An antibody Fv against a tail assembly chaperone

The binder covered a mostly helical surface of the tail assembly chaperone, where hydrophobic side chains lay among charged ones beside a short loop of glycines and lysines. All structures and binding effects described here were computed, and none was measured.

Target sequence: MADKITPTLTLAGLNKLDGAAEATPFMFGLANKVIKFPDPLGLSPEEGEALLVDLTGGKKATEIIRRWLSAEDAEIVVKRLTLRQLVLLIKAASQHYEASLGNAGEGHASTTA

Starting design: VH: QVQLVQSGAEVKKPGSSVKVSCKASGGSFLFGLISWVRQAPGQGLEWMGSILPILGKVNYAQKFQGRVTITADESTSTAYMELSSLRSEDTAVYYCARRLFLSSGHWGQGTLVTVSS VL: DIQMTQSPSSVSASVGDRVTITCRASQGIDYNINWYQQKPGKAPKLLIYAIAILESGVPSRFSGSGSGTDFTLTISSLQPEDFATYYCQQSLNKWTFGQGTKVEIK

This is the structural model for those sequences.
């Protein structure tokens, strides 16, 4: 038989898997605004990979913030926070997404919630 | 919450290779940088190299370039460090450590590798 | 590679003493410096990162300071559980550790 290729996975199916794996966004309250740190895995592949590399070291906290946040939100954060606060904020946001994806790297157990 | 559990102690002959495992649980394996650090008896800490598992990106210390291979297996949440052409000077405790932004607070328990005739 | 030169190599001190350990980087490392405590047979324990930020659960008698290439770990009042070896570490470009400072009972 000539093989008709039935996709193993469709985009619709992929969107379902993505939605089920989606982390809650990290939200930072700063006076009268709520500043969203997008899920690194929700960024474009180029931007997400660059962010993950930046977080391994060698980049300034301000550079990381400008990659992670919108230009408007990054400016607010950089203007208002001390360097210590900025480092603590990046750590907290990173830990949030690490916890949200805790099962992604195990690979041994598949459990339906 | 993240826990790193390493494989057990090994005794090796000079010229052979050793492969030490570091299994992560309780947190994301993919986002953290996994580093390998060794400590010879009575000596200080010496970085060997690191891997960022999500990208498969590795960096090695120049001293170990050509003798060390660091890999990660996403399906088992395990990083590996293999050191070849072993010598008595390679007798050390080998640690894995996980870094997520600036903070390297999660270390494995260490794996003693003894190289002797 | 960035070299980290740590001094002194050892300190003989009594409970209650103020202990200061210094670390010099061969080039500027901004805030990419960590301090670790290690006891025999144990993995290193992170005390301080980003020059001066205490890791969770680390007592406030530990503090860090410095800028550029010169950094300091201070124990304001040495306690019996603080007798250990301390390491500085830069993470700007690859990792390098200082040679260690052993803090011993006088």
């Amino acid at each position: 038989m000539a093989d008709k290729i039935t996709p193993t996975l469709t985009l619709a199916g992929l969107n379902k898997l993505d939605g089920a794996a989606e982390a809650t966004p990290f939200m930072f309250g700063l006076a009268n605004k709520v500043i969203k740190f997008p899920d690194p895995l929700g960024l474009s592949p180029e931007e997400g990979e660059a962010l993950l590399v930046d977080l391994t070291g060698g980049k300034k906290a301000t550079e990381i913030i400008r990659r992670w946040l919108s230009a408007e939100d990054a400016e607010i954060v950089v203007k208002r926070l001390t360097l210590r606060q900025l480092v603590l904020l990046i750590k907290a946001a990173s830990q949030h997404y690490e916890a949200s994806l805790g099962n992604a790297g195990e690979g041994h157990a598949s459990t339906t919630a | 919450q993240v826990q790193l559990v390493q494989s057990g102690a090994e005794v090796k002959k000079p010229g052979s290779s050793v492969k030490v495992s570091c299994k992560a649980s309780g947190g994301s394996f993919l986002f953290g940088l996994i580093s390998w650090v060794r400590q010879a008896p009575g000596q200080g800490l010496e970085w060997m190299g690191s891997i960022l598992p999500i990208l498969g990106k590795v960096n090695y210390a120049q001293k170990f370039q050509g003798r060390v291979t660091i890999t990660a297996d996403e399906s088992t949440s395990t990083a590996y460090m293999e050191l070849s052409s072993l010598r008595s000077e390679d007798t050390a405790v080998y640690y894995c450590a996980r870094r997520l932004f600036l903070s390297s607070g999660h270390w494995g328990q260490g794996t003693l590798v003894t190289v002797s005739s | 590679d960035i070299q980290m030169t740590q001094s002194p190599s050892s300190v003989s001190a009594s409970v209650g003493d103020r202990v200061t350990i210094t670390c010099r980087a061969s080039q500027g490392i901004d805030y990419n410096i960590n301090w670790y405590q290690q006891k025999p047979g144990k993995a290193p324990k992170l005390l301080i990162y980003a020059i001066a930020i205490l890791e969770s659960g680390v007592p406030s008698r530990f503090s860090g300071s410095g800028s550029g290439t010169d950094f300091t770990l201070t124990i304001s009042s040495l306690q019996p559980e603080d007798f250990a070896t301390y390491y500085c570490q830069q993470s700007l470009n690859k990792w390098t550790f200082g040679q260690g400072t052993k803090v011993e009972i006088k």

HC and LC mark the binder's heavy and light chains, each numbered sequentially; residues without either label belong to the target. Initially, HC F101 in CDR-H3 lay among L55, I64, V87, I90 and K91, while CDR-H2 covered E49, L52, V53 and T56. HC R98 formed a salt bridge with E98, and LC E55 formed one with K91. Each variant was made from the reference, the best design up to that point.

1. LC A52D/S91N was predicted to bind about as well as the starting design, which remained the reference. LC D52 in CDR-L2 turned a marginal contact with R84 into a salt bridge, while LC N91, like the serine, only grazed G57 and G58. Exposed salt bridges may gain little over contact with water.

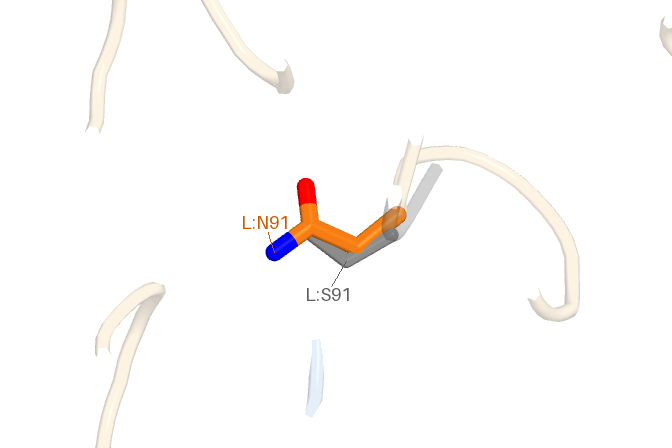
LC S91N, with no target residue near enough to draw; close-ups show old side chains in gray, new ones in orange and target residues in blue. The close-ups each come from a single predicted structure, whose polar contacts are dashed; the description keeps to bonds found in a majority of the models.

2. HC F31I/LC Y49F was predicted to bind better and became the reference. In CDR-H1, HC I31 kept L52, Y97 and L101, gave up P40 and L41, and added E98. Framework residue LC F49 still lay against K91 but lost the tyrosine's hydrogen bond. Both sites apparently accepted purely nonpolar packing, though neither substitution could be credited alone.

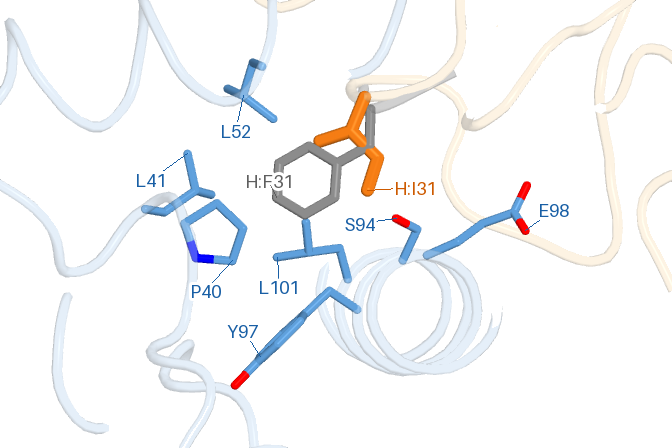
HC F31I among P40, L41, L52, Y97, E98 and L101.

3. HC L55F/LC L92A was predicted to bind worse and was dropped. HC F55 reached beyond E49 to L52 and V53, but neighbouring HC I54 lost L41, and LC A92 retained little of the leucine's contact with G58. The larger ring may have disturbed CDR-H2 despite touching more of the target.

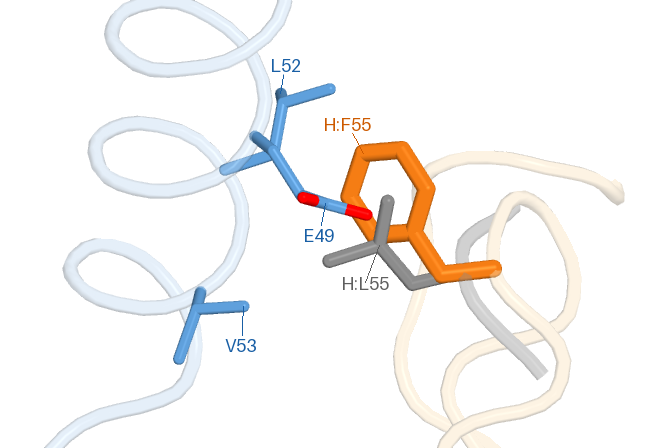
HC L55F beside E49, L52 and V53.

4. HC L33A/LC S91I left predicted binding about the same, so the reference stood. HC A33 still touched T56, suggesting that a small side chain sufficed there, and LC I91 only brushed G58. Elsewhere, HC R99 gained packing against T56 while HC F101 lost its packing against L55.

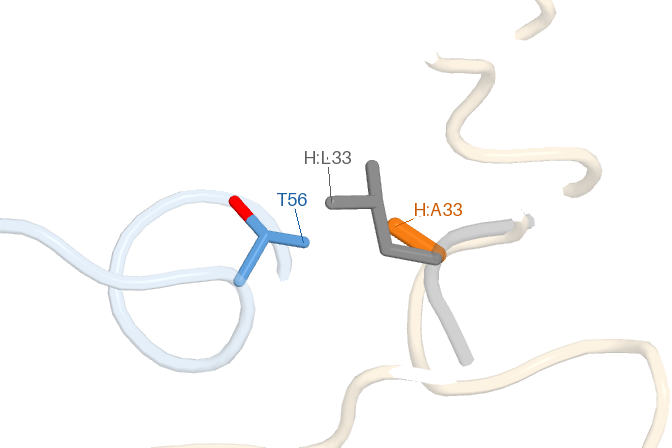
HC L33A next to T56.

5. With HC L52D/R99I, the Fv was predicted to bind worse, and neither substitution was kept. HC D52 lost the leucine's hold on L52, V53 and T56, and HC I99 could not replace the arginine's hydrogen bond to the T56 backbone. A charged carboxylate probably suited this largely nonpolar patch poorly, but either loss could have mattered.

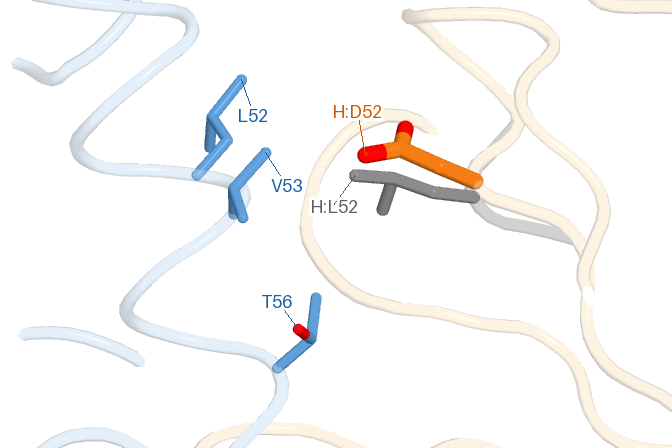
HC L52D with L52, V53 and T56.

6. HC R99Y/F101Y, both in CDR-H3, was predicted to bind better and was carried forward. HC Y99 traded the hydrogen bond to T56 for packing against T56 and G57, where glycine's exposed backbone could suit a flat ring. HC Y101 kept the phenylalanine's packing partners and made a backbone hydrogen bond with L55, against which HC L100 now also rested.

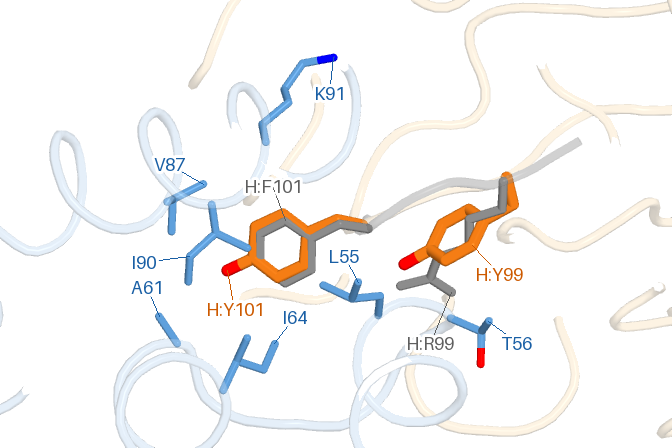
HC R99Y/F101Y with L55, T56, I64, V87, I90 and K91.

7. HC L52I/LC L92K was predicted to bind much like the reference and was not kept. HC I52 covered V53 and T56 as leucine had, consistent with their similar size and chemistry. LC K92 made only glancing contact with G57 and G58, in place of the leucine's packing against G58.

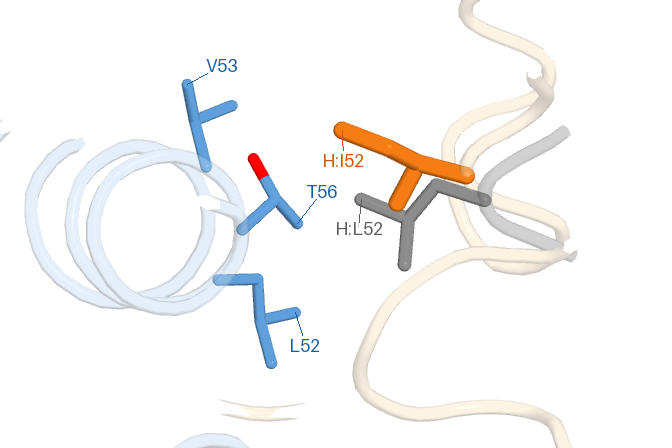
HC L52I near L52, V53 and T56.

8. HC I31F/L100K was predicted to bind far worse and was discarded. The restored HC F31 lacked the isoleucine's contact with Y97. HC K100 gained a salt bridge with E98 but lost the leucine's packing against L55 and S94. Charge may have been a poor exchange for hydrophobic contact, although the reversion could have shared the blame.

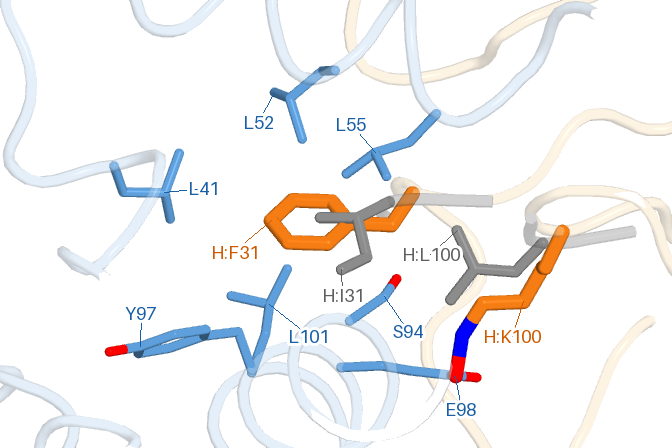
HC I31F/L100K with L52, L55, S94, Y97, E98 and L101.

9. For HC L102Y/LC D30Y, predicted binding was essentially unchanged, as was the reference. HC Y102 met V87 just as leucine had, and LC Y30 lost the aspartate's faint contact with K60. New contacts elsewhere, including a hydrogen bond from HC S103 to Q95, brought no evident benefit.

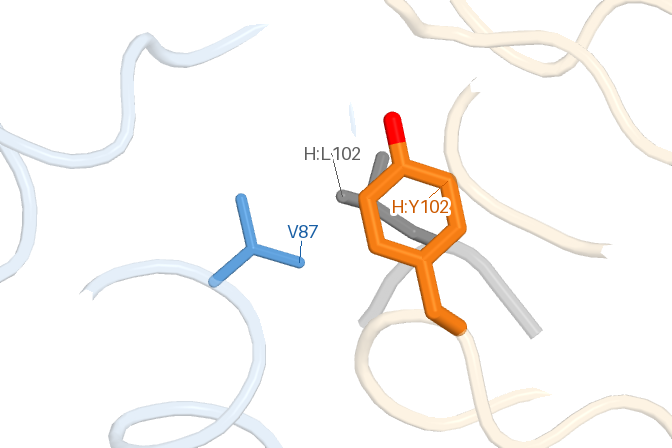
HC L102Y beside V87.

10. HC S28E/Y101L was predicted to bind far worse and was set aside. The complex could not be modelled with confidence, so its contacts were unknown. Leucine may have underfilled the tyrosine's site among L55, I64, V87, I90 and K91, while glutamate may have been repelled by E98, which HC S28 had touched.

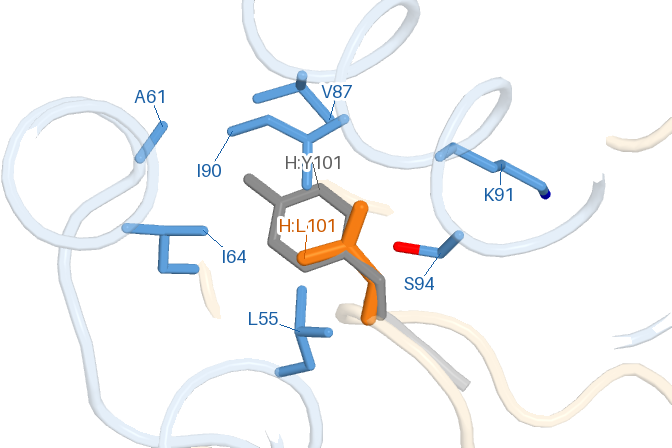
HC Y101L with L55, I64, V87, I90 and K91.

11. HC Y101F/LC L92K was predicted to bind neither better nor worse, leaving the reference in place. HC F101 reproduced the tyrosine's contacts, and LC K92 again only skimmed the loop. The hydroxyl therefore seemed dispensable, pointing to HC Y99 as the likelier source of the gain in variant 6.

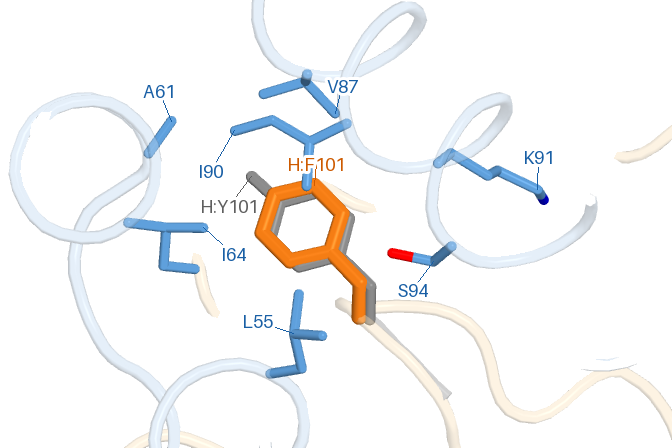
HC Y101F among L55, I64, V87, I90 and K91.

12. HC F29L/L102I made little difference to predicted binding and was not adopted. HC L29 lost the phenylalanine's contact with A104, while HC I102 kept V87 and added K91. These changes may have offset each other, or both may have been minor.

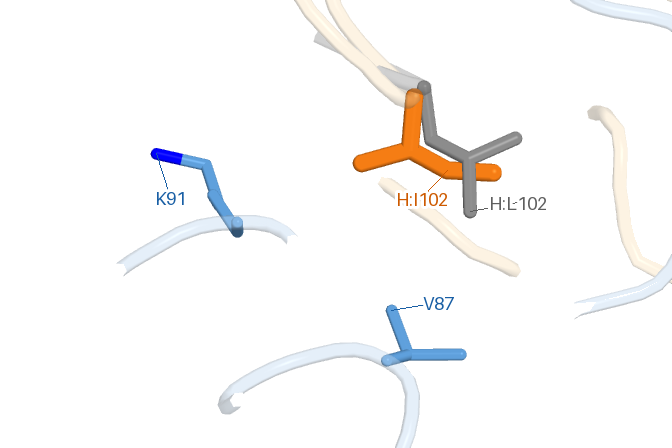
HC L102I beside V87 and K91.

13. HC S28V/Y101W was predicted to bind on a par with the reference, which was retained. HC V28 touched E98 as serine had. HC W101 kept the backbone hydrogen bond with L55, shifted its packing from L55 to A61 and added a hydrogen bond to the V87 backbone. The site apparently had room for a larger aromatic.

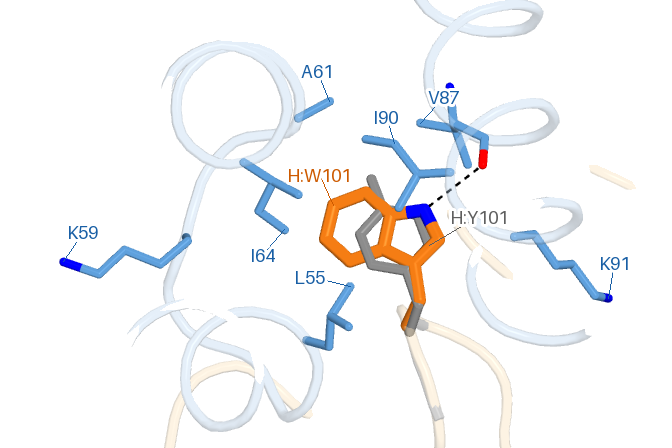
HC Y101W with L55, A61, I64, V87, I90 and K91.

14. HC G27N/LC S91I was predicted to bind better and took over as the reference. HC N27 only brushed E98, A99 and G102, where glycine had brushed A104, and LC I91 remained marginal at G57 and G58. These contacts did not explain the gain. The effect may have been indirect, since HC L102 now packed against K91, LC Y31 against A61 and LC F49 against L88.

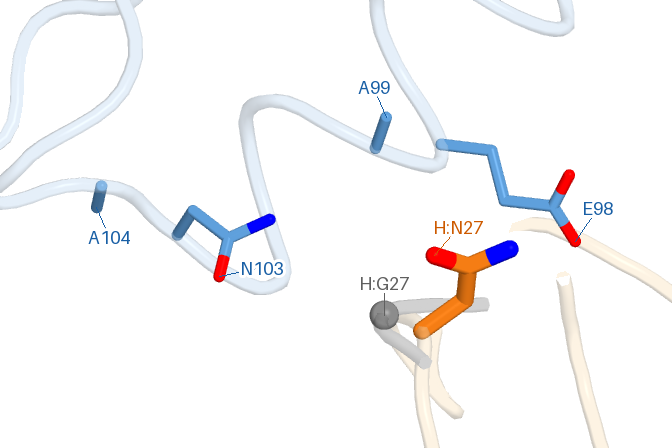
HC G27N near E98, A99, N103 and A104.

15. The HC L52F/LC F49L variant was predicted to bind far worse and went no further. HC F52 kept T56 but exchanged V53 for L52, and LC L49 kept K91 but lost L88. Even with the LC E55 salt bridge to K91 regained, the ring may have been too bulky at the first site, or leucine too small at the second.

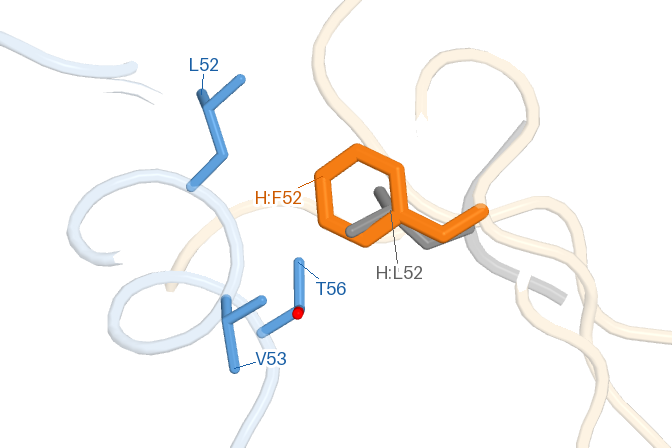
HC L52F with L52, V53 and T56.

16. HC L30R/L102A was predicted to bind about equally well, and the reference held. HC R30 just reached L101 and A104, whereas leucine had made no lasting contact. HC A102 lost V87 but stayed against K91 and hydrogen-bonded to it through the backbone, suggesting that bulk was unnecessary there.

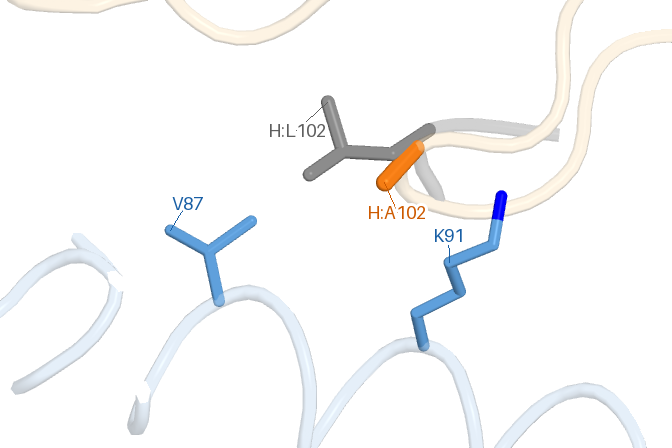
HC L102A beside V87 and K91.

17. With HC L30R/LC L92E, predicted binding stayed level, and neither substitution was retained. HC R30 only grazed E98, and LC E92 loosened the leucine's contact with G58. The backbones of HC I31 and HC G32 gained hydrogen bonds to E98, perhaps offset by lost packing at L101 and T56.

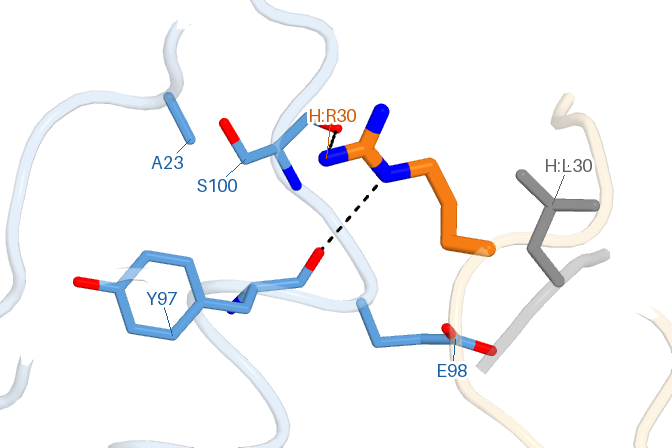
HC L30R near A23, Y97, E98 and S100.

The best design overall was variant 14, carrying HC G27N/F31I/R99Y/F101Y and LC Y49F/S91I. It was predicted to bind far better than the starting design, with moderate confidence in the modelled interface.

Final design: VH: QVQLVQSGAEVKKPGSSVKVSCKASGNSFLIGLISWVRQAPGQGLEWMGSILPILGKVNYAQKFQGRVTITADESTSTAYMELSSLRSEDTAVYYCARYLYLSSGHWGQGTLVTVSS VL: DIQMTQSPSSVSASVGDRVTITCRASQGIDYNINWYQQKPGKAPKLLIFAIAILESGVPSRFSGSGSGTDFTLTISSLQPEDFATYYCQQILNKWTFGQGTKVEIK

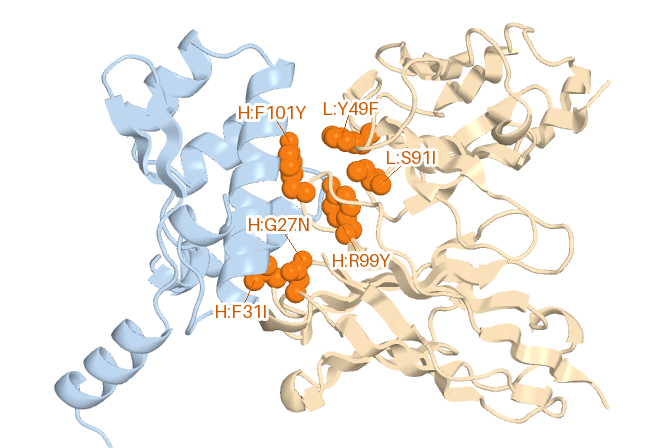
The whole final complex, with the target in pale blue, the binder in pale orange and the changed side chains as orange spheres.

The predictions favored an interface centred on CDR-H3: an aromatic at HC 101 among L55, I64, V87, I90 and K91, leucine at HC 100 against L55 and S94, and tyrosine at HC 99 over T56. Around it, they favored isoleucine at HC 31 against L52 and Y97, leucine or isoleucine at HC 52 over V53 and T56, and phenylalanine at LC 49 against L88 and K91. The HC R98 salt bridge to E98 persisted but was never tested by substitution, while HC 102 tolerated both small and large side chains.

Because substitutions came in pairs, the cautions were inferences. The predictions argued against charge at HC 52 or HC 100, phenylalanine at HC 52 or HC 55, glutamate at HC 28, and leucine in place of the rings at HC 101 or LC 49. Overall, they favored well-fitted hydrophobic packing over additional salt bridges.